Side-chain replacements in an antibody Fv against a GST N-terminal domain-containing protein

The target, a bacterial GST N-terminal domain-containing protein: MDLKLYYKETCPFCKKVLRFIEKKGIKDVELVDIKADEANEKYLIEKGGMDQVPCLFIDEKPMYESMDIIKFLDEKFQ

The starting Fv, numbered sequentially along each chain: VH: QVQLVQSGAEVKKPGASVKVSCKASGYTFTHYAMHWVRQAPGQGLEWMGYIGPKLGLTKYNEKFRGKATMTSDTSASTAYMELSSLRSDDTAVYYCARSDSETAIFYYWGQGTTVTVSS VL: DIVMTQSPSTLSASVGDRVTITCKASQDVGTLLAWYQQKPGKAPKLLISDASTLQSGVPSRFSGSGSGTEFTLTISSLQPDDFATYFCQQIYSETTTFGQGTKLEIK

A model of the two together, with the target as the first chain:
Amino acid sequence: MDLKLYYKETCPFCKKVLRFIEKKGIKDVELVDIKADEANEKYLIEKGGMDQVPCLFIDEKPMYESMDIIKFLDEKFQ
Amino acid sequence: QVQLVQSGAEVKKPGASVKVSCKASGYTFTHYAMHWVRQAPGQGLEWMGYIGPKLGLTKYNEKFRGKATMTSDTSASTAYMELSSLRSDDTAVYYCARSDSETAIFYYWGQGTTVTVSS
Amino acid sequence: DIVMTQSPSTLSASVGDRVTITCKASQDVGTLLAWYQQKPGKAPKLLISDASTLQSGVPSRFSGSGSGTEFTLTISSLQPDDFATYFCQQIYSETTTFGQGTKLEIK
């Protein structure tokens, strides 16, 4: 299972997901900063369908909404 | 120069449906979610949900799930919101609005569409 | 949902007055709060984001302050164009909610 979290440092919803990942010690989620490389924002728009963060890609399928993302990760990494 | 232009006022009977349109210009329509906000007469504002136009991904406020259906036509740069099984308490002004990529702050608003539901 | 409660519901004031409108959140929302102005028959207009950041083109007599659960919108010297209804909005929750509004009327 390939997990990539697309995020911005300034996004408060992104910070919620990042804090959860850190607190639970989850290591199997790749963190992708959309401001670090233009290609990341382009991928987010193309494959996520909008310029919106946070977005978790699960095997390249987008999941939006920080609380849904947190619920998924909590269930996955109990 | 971002503009959101909505369809005109509607008068409907209870049990009918209505589809409100919101035509966008001045930005890349497929890059941003389109939100819908309602305002009942003499009331405050209620967020209803959004659609991401490129993939058709939607998020609904639970209050409006099953009542509202949000769609879009990317070739026309137009978002739609359909209300089903109209009741008198669906009488309101319905706005489309665009936020940025990280928050639901609404920088741009349509002019509003008044939907009146009366027998 | 996070409930946003505004006070007062209606405020009567004269041109030149300093006015303050209060918004209270049912839980801590940090600084993730916006203020809008709405005139009759018009869409809302964003005035302030992030509790205190004045939007481009908004007169400097408008200011916002607060964090956590209590926020204020202040107009330092009321002008005729400022008679409108004002709404706060929390954006801390993905289900964003608005206050019920404060109508600012001419005295």

All structures and binding outcomes here are computed predictions, and none has been measured.

Step 1. Should VH Y50→F/K54→R be made, predicted recognition of the target deteriorates sharply. In the starting design, VH Y50 hydrogen-bonds to target Q52 and E65, while VH K54 forms a salt bridge with target E46. Phenylalanine lacks the hydroxyl for such hydrogen bonds, a plausible cost, but the variant has no reliable docked structure and the two effects cannot be separated.

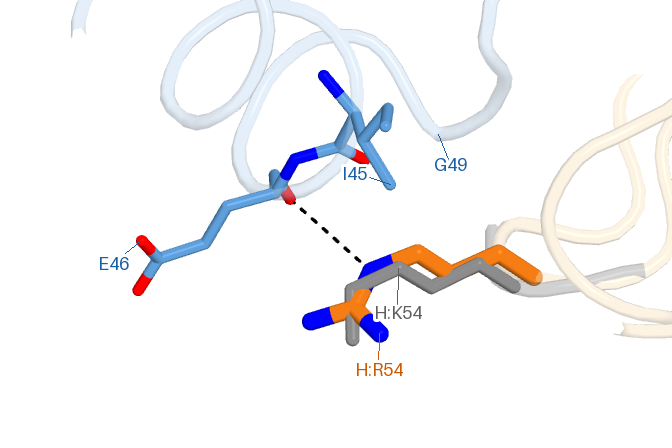
VH K54→R beside target I45, E46 and G49, with the old side chain gray, the new one orange and target residues blue. The close-ups each come from a single predicted structure, whose polar contacts are dashed; the text follows the consensus of the predictions, so the two can differ.

Step 2. With VH L55→N/S101→M in place, predicted binding falls steeply. VH L55 normally lies against target G48 and G49, and VH S101 hydrogen-bonds to target K8. The new complex cannot be modelled with confidence, so we can only suspect that asparagine is too polar, methionine too long, or both.

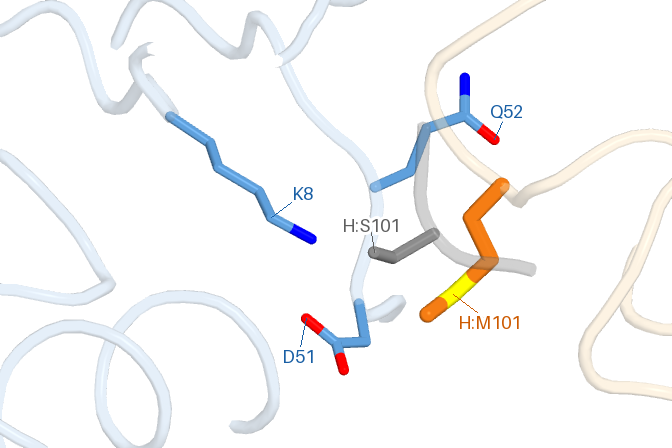
VH S101→M with target K8, D51 and Q52.

Step 3. VH L55→Q/E102→W is likely, relative to the running best, to be very detrimental to binding. VH E102 makes a salt bridge with target K8 and a hydrogen bond with target T10. Tryptophan trades that charge for bulk, while glutamine makes VH 55 polar. Either may explain why no dependable binding mode emerges.

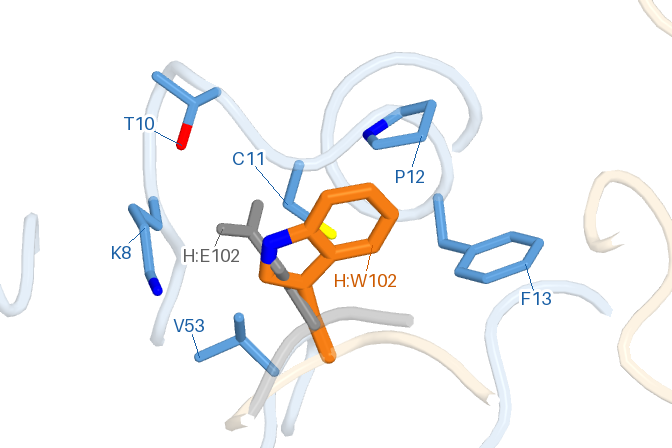
VH E102→W among target K8, T10, C11 and F13.

Step 4. What VH K54→Y does is greatly reduce predicted binding. The lysine rests against target E46 and G49 and pairs with the glutamate's charge. Tyrosine's placement is uncertain, but it cannot keep the salt bridge, which suggests that a slender, positive side chain suits this spot.

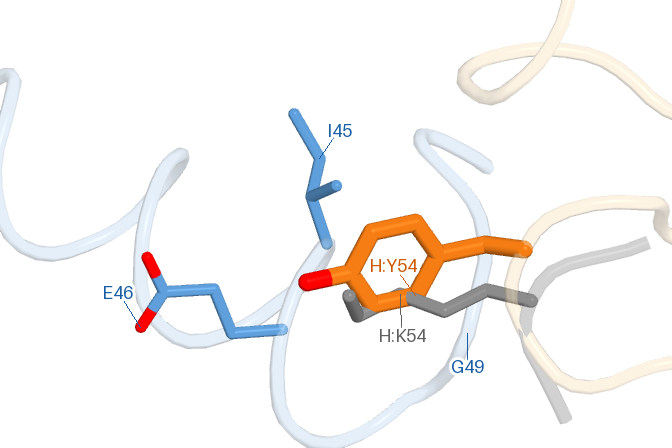
VH K54→Y near target I45, E46 and G49.

Step 5. For VL E94→D, the computed consequence for complex formation is a loss. Glutamate contacts target F13, E65 and S66, hydrogen-bonding to both the side chain and backbone of S66. Aspartate keeps the side-chain bond but turns to target M67 and its backbone, and sits near target D68 as well as E65. Shorter reach and added repulsion are plausible causes.

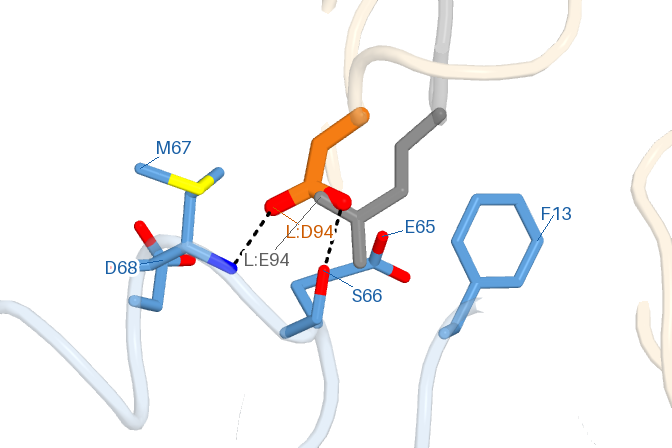
VL E94→D with target F13, E65, S66, M67 and D68.

Step 6. Should VH A33→I be made, recognition is expected to deteriorate badly. Alanine only grazes target M50 and Q52, yet light contact need not mean spare room. The isoleucine variant gives no trustworthy complex, perhaps because its branched side chain crowds the interface.

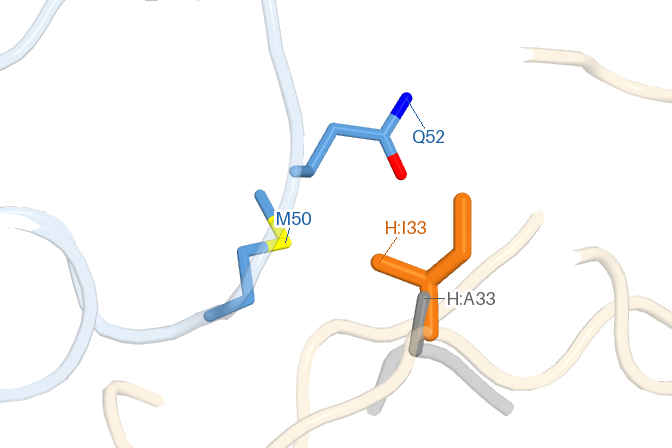
VH A33→I beside target M50 and Q52.

Step 7. With VH L57→I in place, predicted binding rises. Leucine contacts target Y64, whereas isoleucine reaches target M50 as well. The two are equal in size and both hydrophobic, so the gain probably reflects where the side chain branches. This variant becomes the running best.

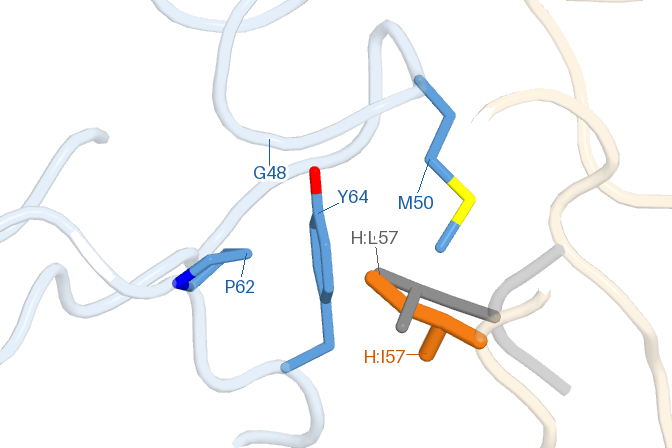
VH L57→I among target G48, M50, P62 and Y64.

Step 8. VH G52→N/S101→G is likely to be highly detrimental to binding, relative to the running best. VH G52 just brushes target M50, and there may be no space for a side chain there. Glycine at VH 101 gives up the hydroxyl available to target K8 and may loosen the loop. Without a reliable structure, both explanations stay open.

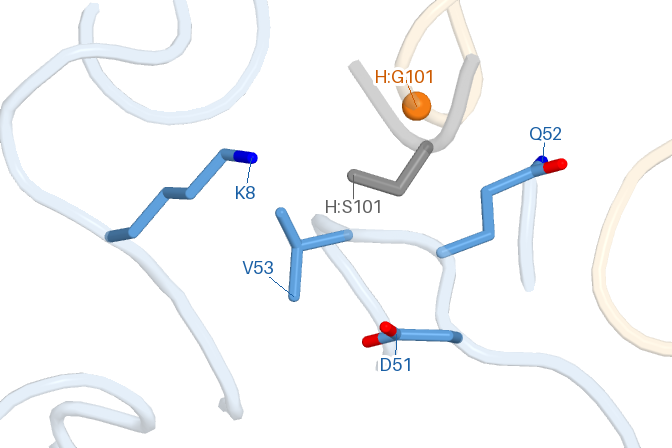
VH S101→G with target K8, D51, Q52 and V53.

Step 9. What VH L55→S/I57→M does is cut predicted binding severely. The original pair covers target G48, G49, M50 and Y64. A small polar serine and a flexible methionine may cover that surface poorly, but the variant cannot be placed with confidence, and neither replacement is isolated.

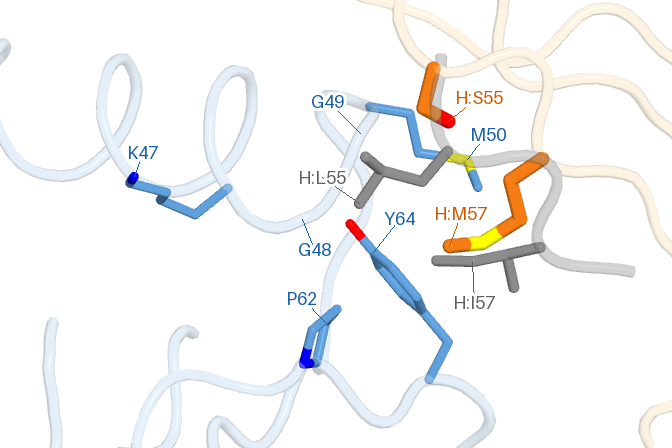
VH L55→S/I57→M near target G48, G49, M50 and Y64.

Step 10. For VL I91→Y/Y92→Q, the predicted consequence is a large gain in binding. VL 91 only skims target F13, before and after. VL 92 keeps its backbone hydrogen bond to target K16 but no longer leans against that lysine. These contacts do not explain the gain, and both replacements enter the running best together.

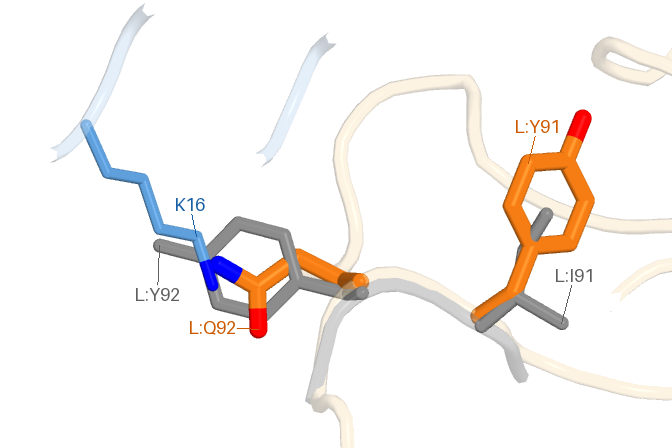
VL I91→Y/Y92→Q with target K16.

Step 11. Should VH I57→R/E102→N be made, modelled recognition deteriorates greatly. Arginine keeps target Y64 and gains a salt bridge with target E65, but loses target M50. Asparagine still meets target C11 and bonds to the backbone of target T10, though it carries no charge. The new salt bridge apparently fails to offset what is given up.

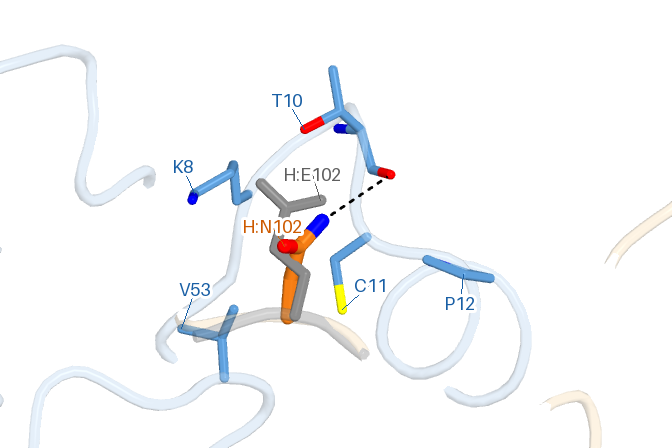
VH E102→N near target K8, T10 and C11.

Step 12. With VH Y50→Q/S101→F in place, predicted binding falls a long way, and the Fv shifts on the target. Glutamine retains a hydrogen bond to target E65 but loses target M50 and Q52. Phenylalanine settles against target P12 and F13, abandoning serine's links to target K8, D51 and V53. VH I57 also leaves target Y64, and VH E102 moves from target T10 toward the like-charged target E65, so the damage seems widespread.

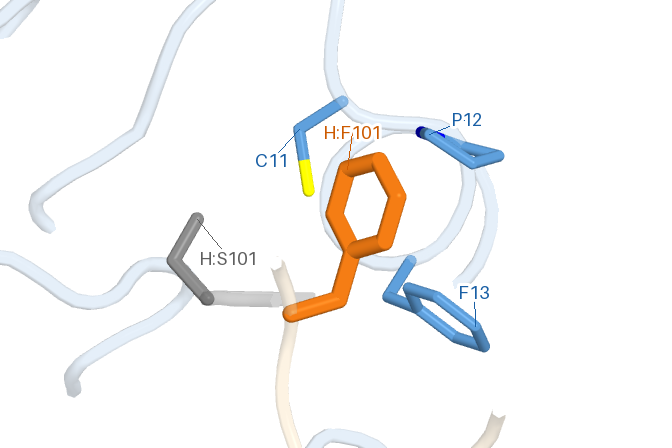
VH S101→F with target C11, P12 and F13, the old binder laid onto the new pose.

Step 13. VH L55→I is likely, against the running best, to be strongly detrimental to binding. Isoleucine keeps target G49 but loses target G48, and a new contact between VH K54 and target I45 does not appear to compensate. Glycines expose their backbone, and leucine's shape may fit it especially well. Compare step 7, where the same exchange has the opposite effect.

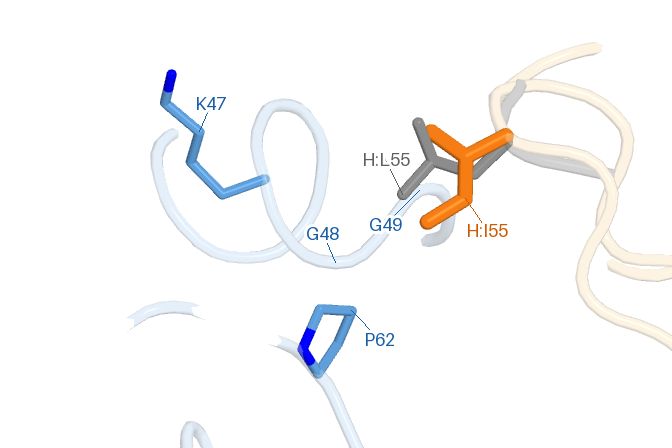
VH L55→I beside target K47, G48, G49 and P62.

Step 14. What VH A104→R does is boost predicted binding greatly. Alanine scarcely reaches target F13, whereas arginine forms a salt bridge with target E65. VH K59 also gains one with target D68, although VH T103 loses contact with target P12. Positive charge probably suits this acidic patch, and unlike step 11, it comes with VH I57 and E102 intact. The running best takes on R104.

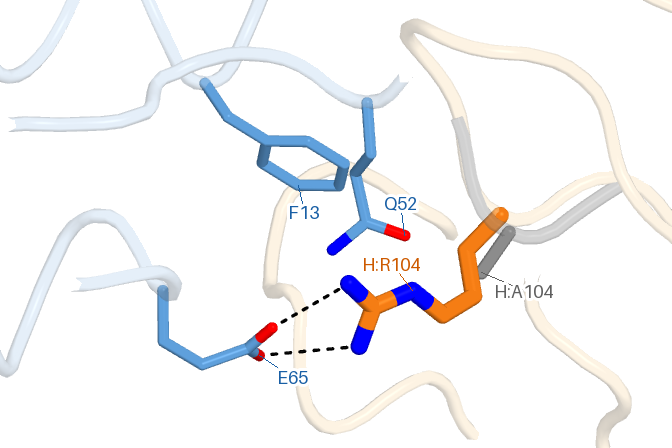
VH A104→R with target F13, Q52 and E65.

Step 15. For VH E102→D/VL Y91→F, the computed consequence for binding is little or no difference. Aspartate stays against target K8 and C11 but loses the hydrogen bond to target T10, which suggests that this bond is dispensable here. Phenylalanine, like tyrosine, hardly meets target F13. Neither replacement is kept.

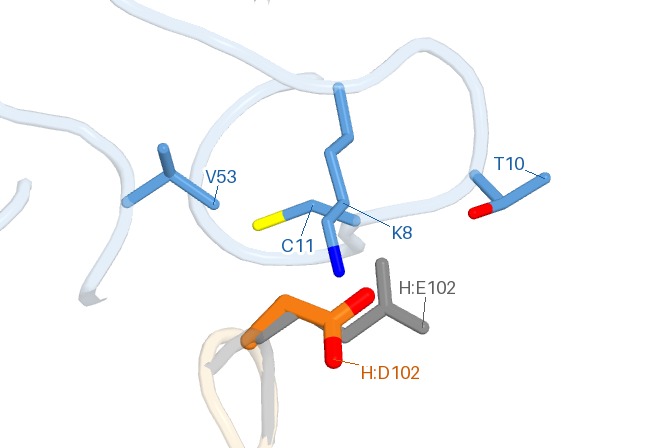
VH E102→D among target K8, T10, C11 and V53.

Step 16. Should VL Y91→M be made, predicted recognition continues essentially unaltered. Contact with target F13 remains marginal, and VH E102 slips away from target K8 at no evident cost. An aromatic ring seems unnecessary at VL 91, though the running best retains tyrosine.

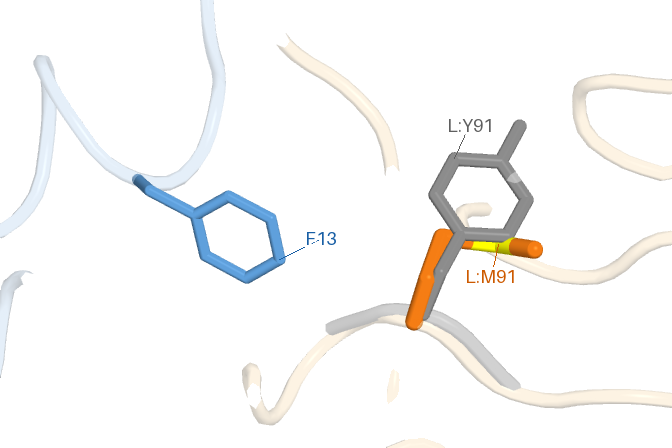
VL Y91→M beside target F13.

Step 17. With VH S101→T in place, predicted binding stays about level. Threonine preserves the backbone pairing with target V53, exchanges the hydrogen bond to target K8 for one to the backbone of target D51, and nestles against target K8, D51 and Q52. Either small hydroxyl side chain appears to fit, and serine stays.

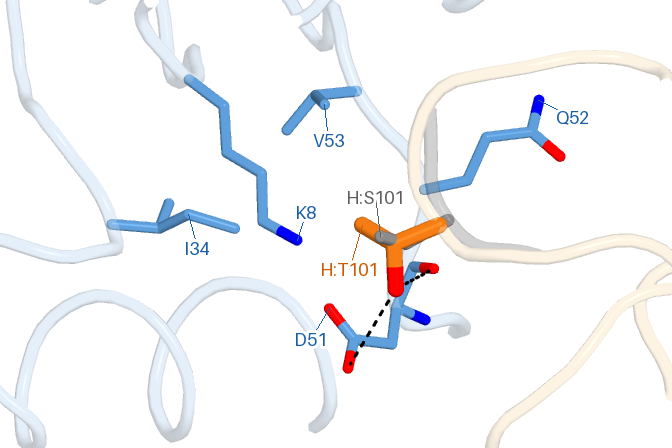
VH S101→T with target K8, D51, Q52 and V53.

Step 18. VH T103→D/VL E94→A is likely, relative to the running best, to be very harmful to binding. VH 103 makes only glancing contact with target F13 in either form. Alanine at VL 94 forfeits the hydrogen bonds to target S66 and the contact with target F13. That loss is the more visible explanation, but the added charge at VH 103 may also matter.

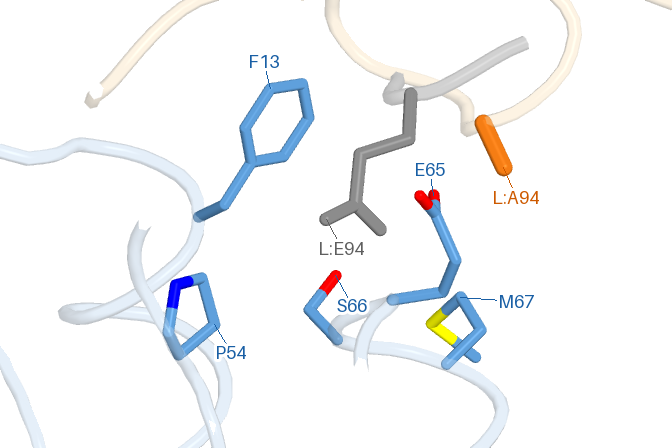
VL E94→A near target F13, E65 and S66.

The overall best design carries VH L57→I/A104→R and VL I91→Y/Y92→Q. Its interface is modelled with confidence, and it is predicted to bind far better than the start.

Its sequence: VH: QVQLVQSGAEVKKPGASVKVSCKASGYTFTHYAMHWVRQAPGQGLEWMGYIGPKLGITKYNEKFRGKATMTSDTSASTAYMELSSLRSDDTAVYYCARSDSETRIFYYWGQGTTVTVSS VL: DIVMTQSPSTLSASVGDRVTITCKASQDVGTLLAWYQQKPGKAPKLLISDASTLQSGVPSRFSGSGSGTEFTLTISSLQPDDFATYFCQQYQSETTTFGQGTKLEIK

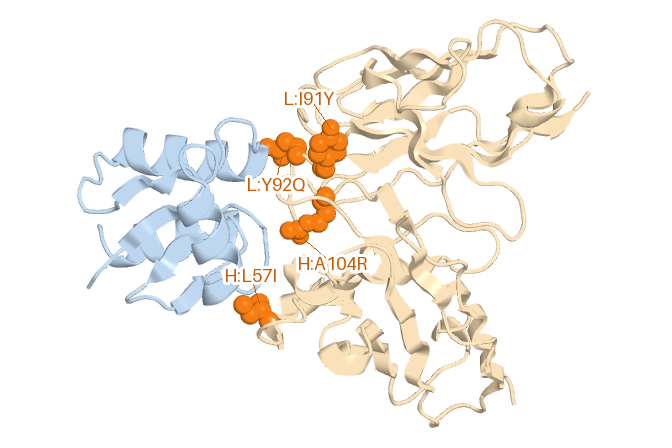
The whole final complex, with the target pale blue, the Fv pale orange and side chains that differ from the start as orange spheres.

What, then, does this target want from a binder? Over target G48, G49, M50 and Y64, the predictions favor precisely shaped hydrophobic side chains: leucine at VH 55 and isoleucine at VH 57. They favor positive partners for target E46, E65 and D68, supplied by VH K54, R104 and K59 respectively. VH Y50 provides hydrogen bonds to target Q52 and E65, and glutamate is preferred at VL 94, facing target S66.

Near target K8, the favored choices are serine or threonine at VH 101 and, more tentatively, an acidic residue at VH 102. VL Y91 and Q92 are favored as a pair, with methionine and apparently phenylalanine tolerated at VL 91. The untested VH H31 and VL L32 add contacts, the former with target I45 and D51 and the latter with target P12.

The predictions argue directly against isoleucine at VH 33 or 55, tyrosine at VH 54 and aspartate at VL 94. From paired replacements alone, they also caution against replacing VH Y50 or G52, making VH 55 polar, putting bulk at VH 101 or 102, and trimming VL 94 to alanine.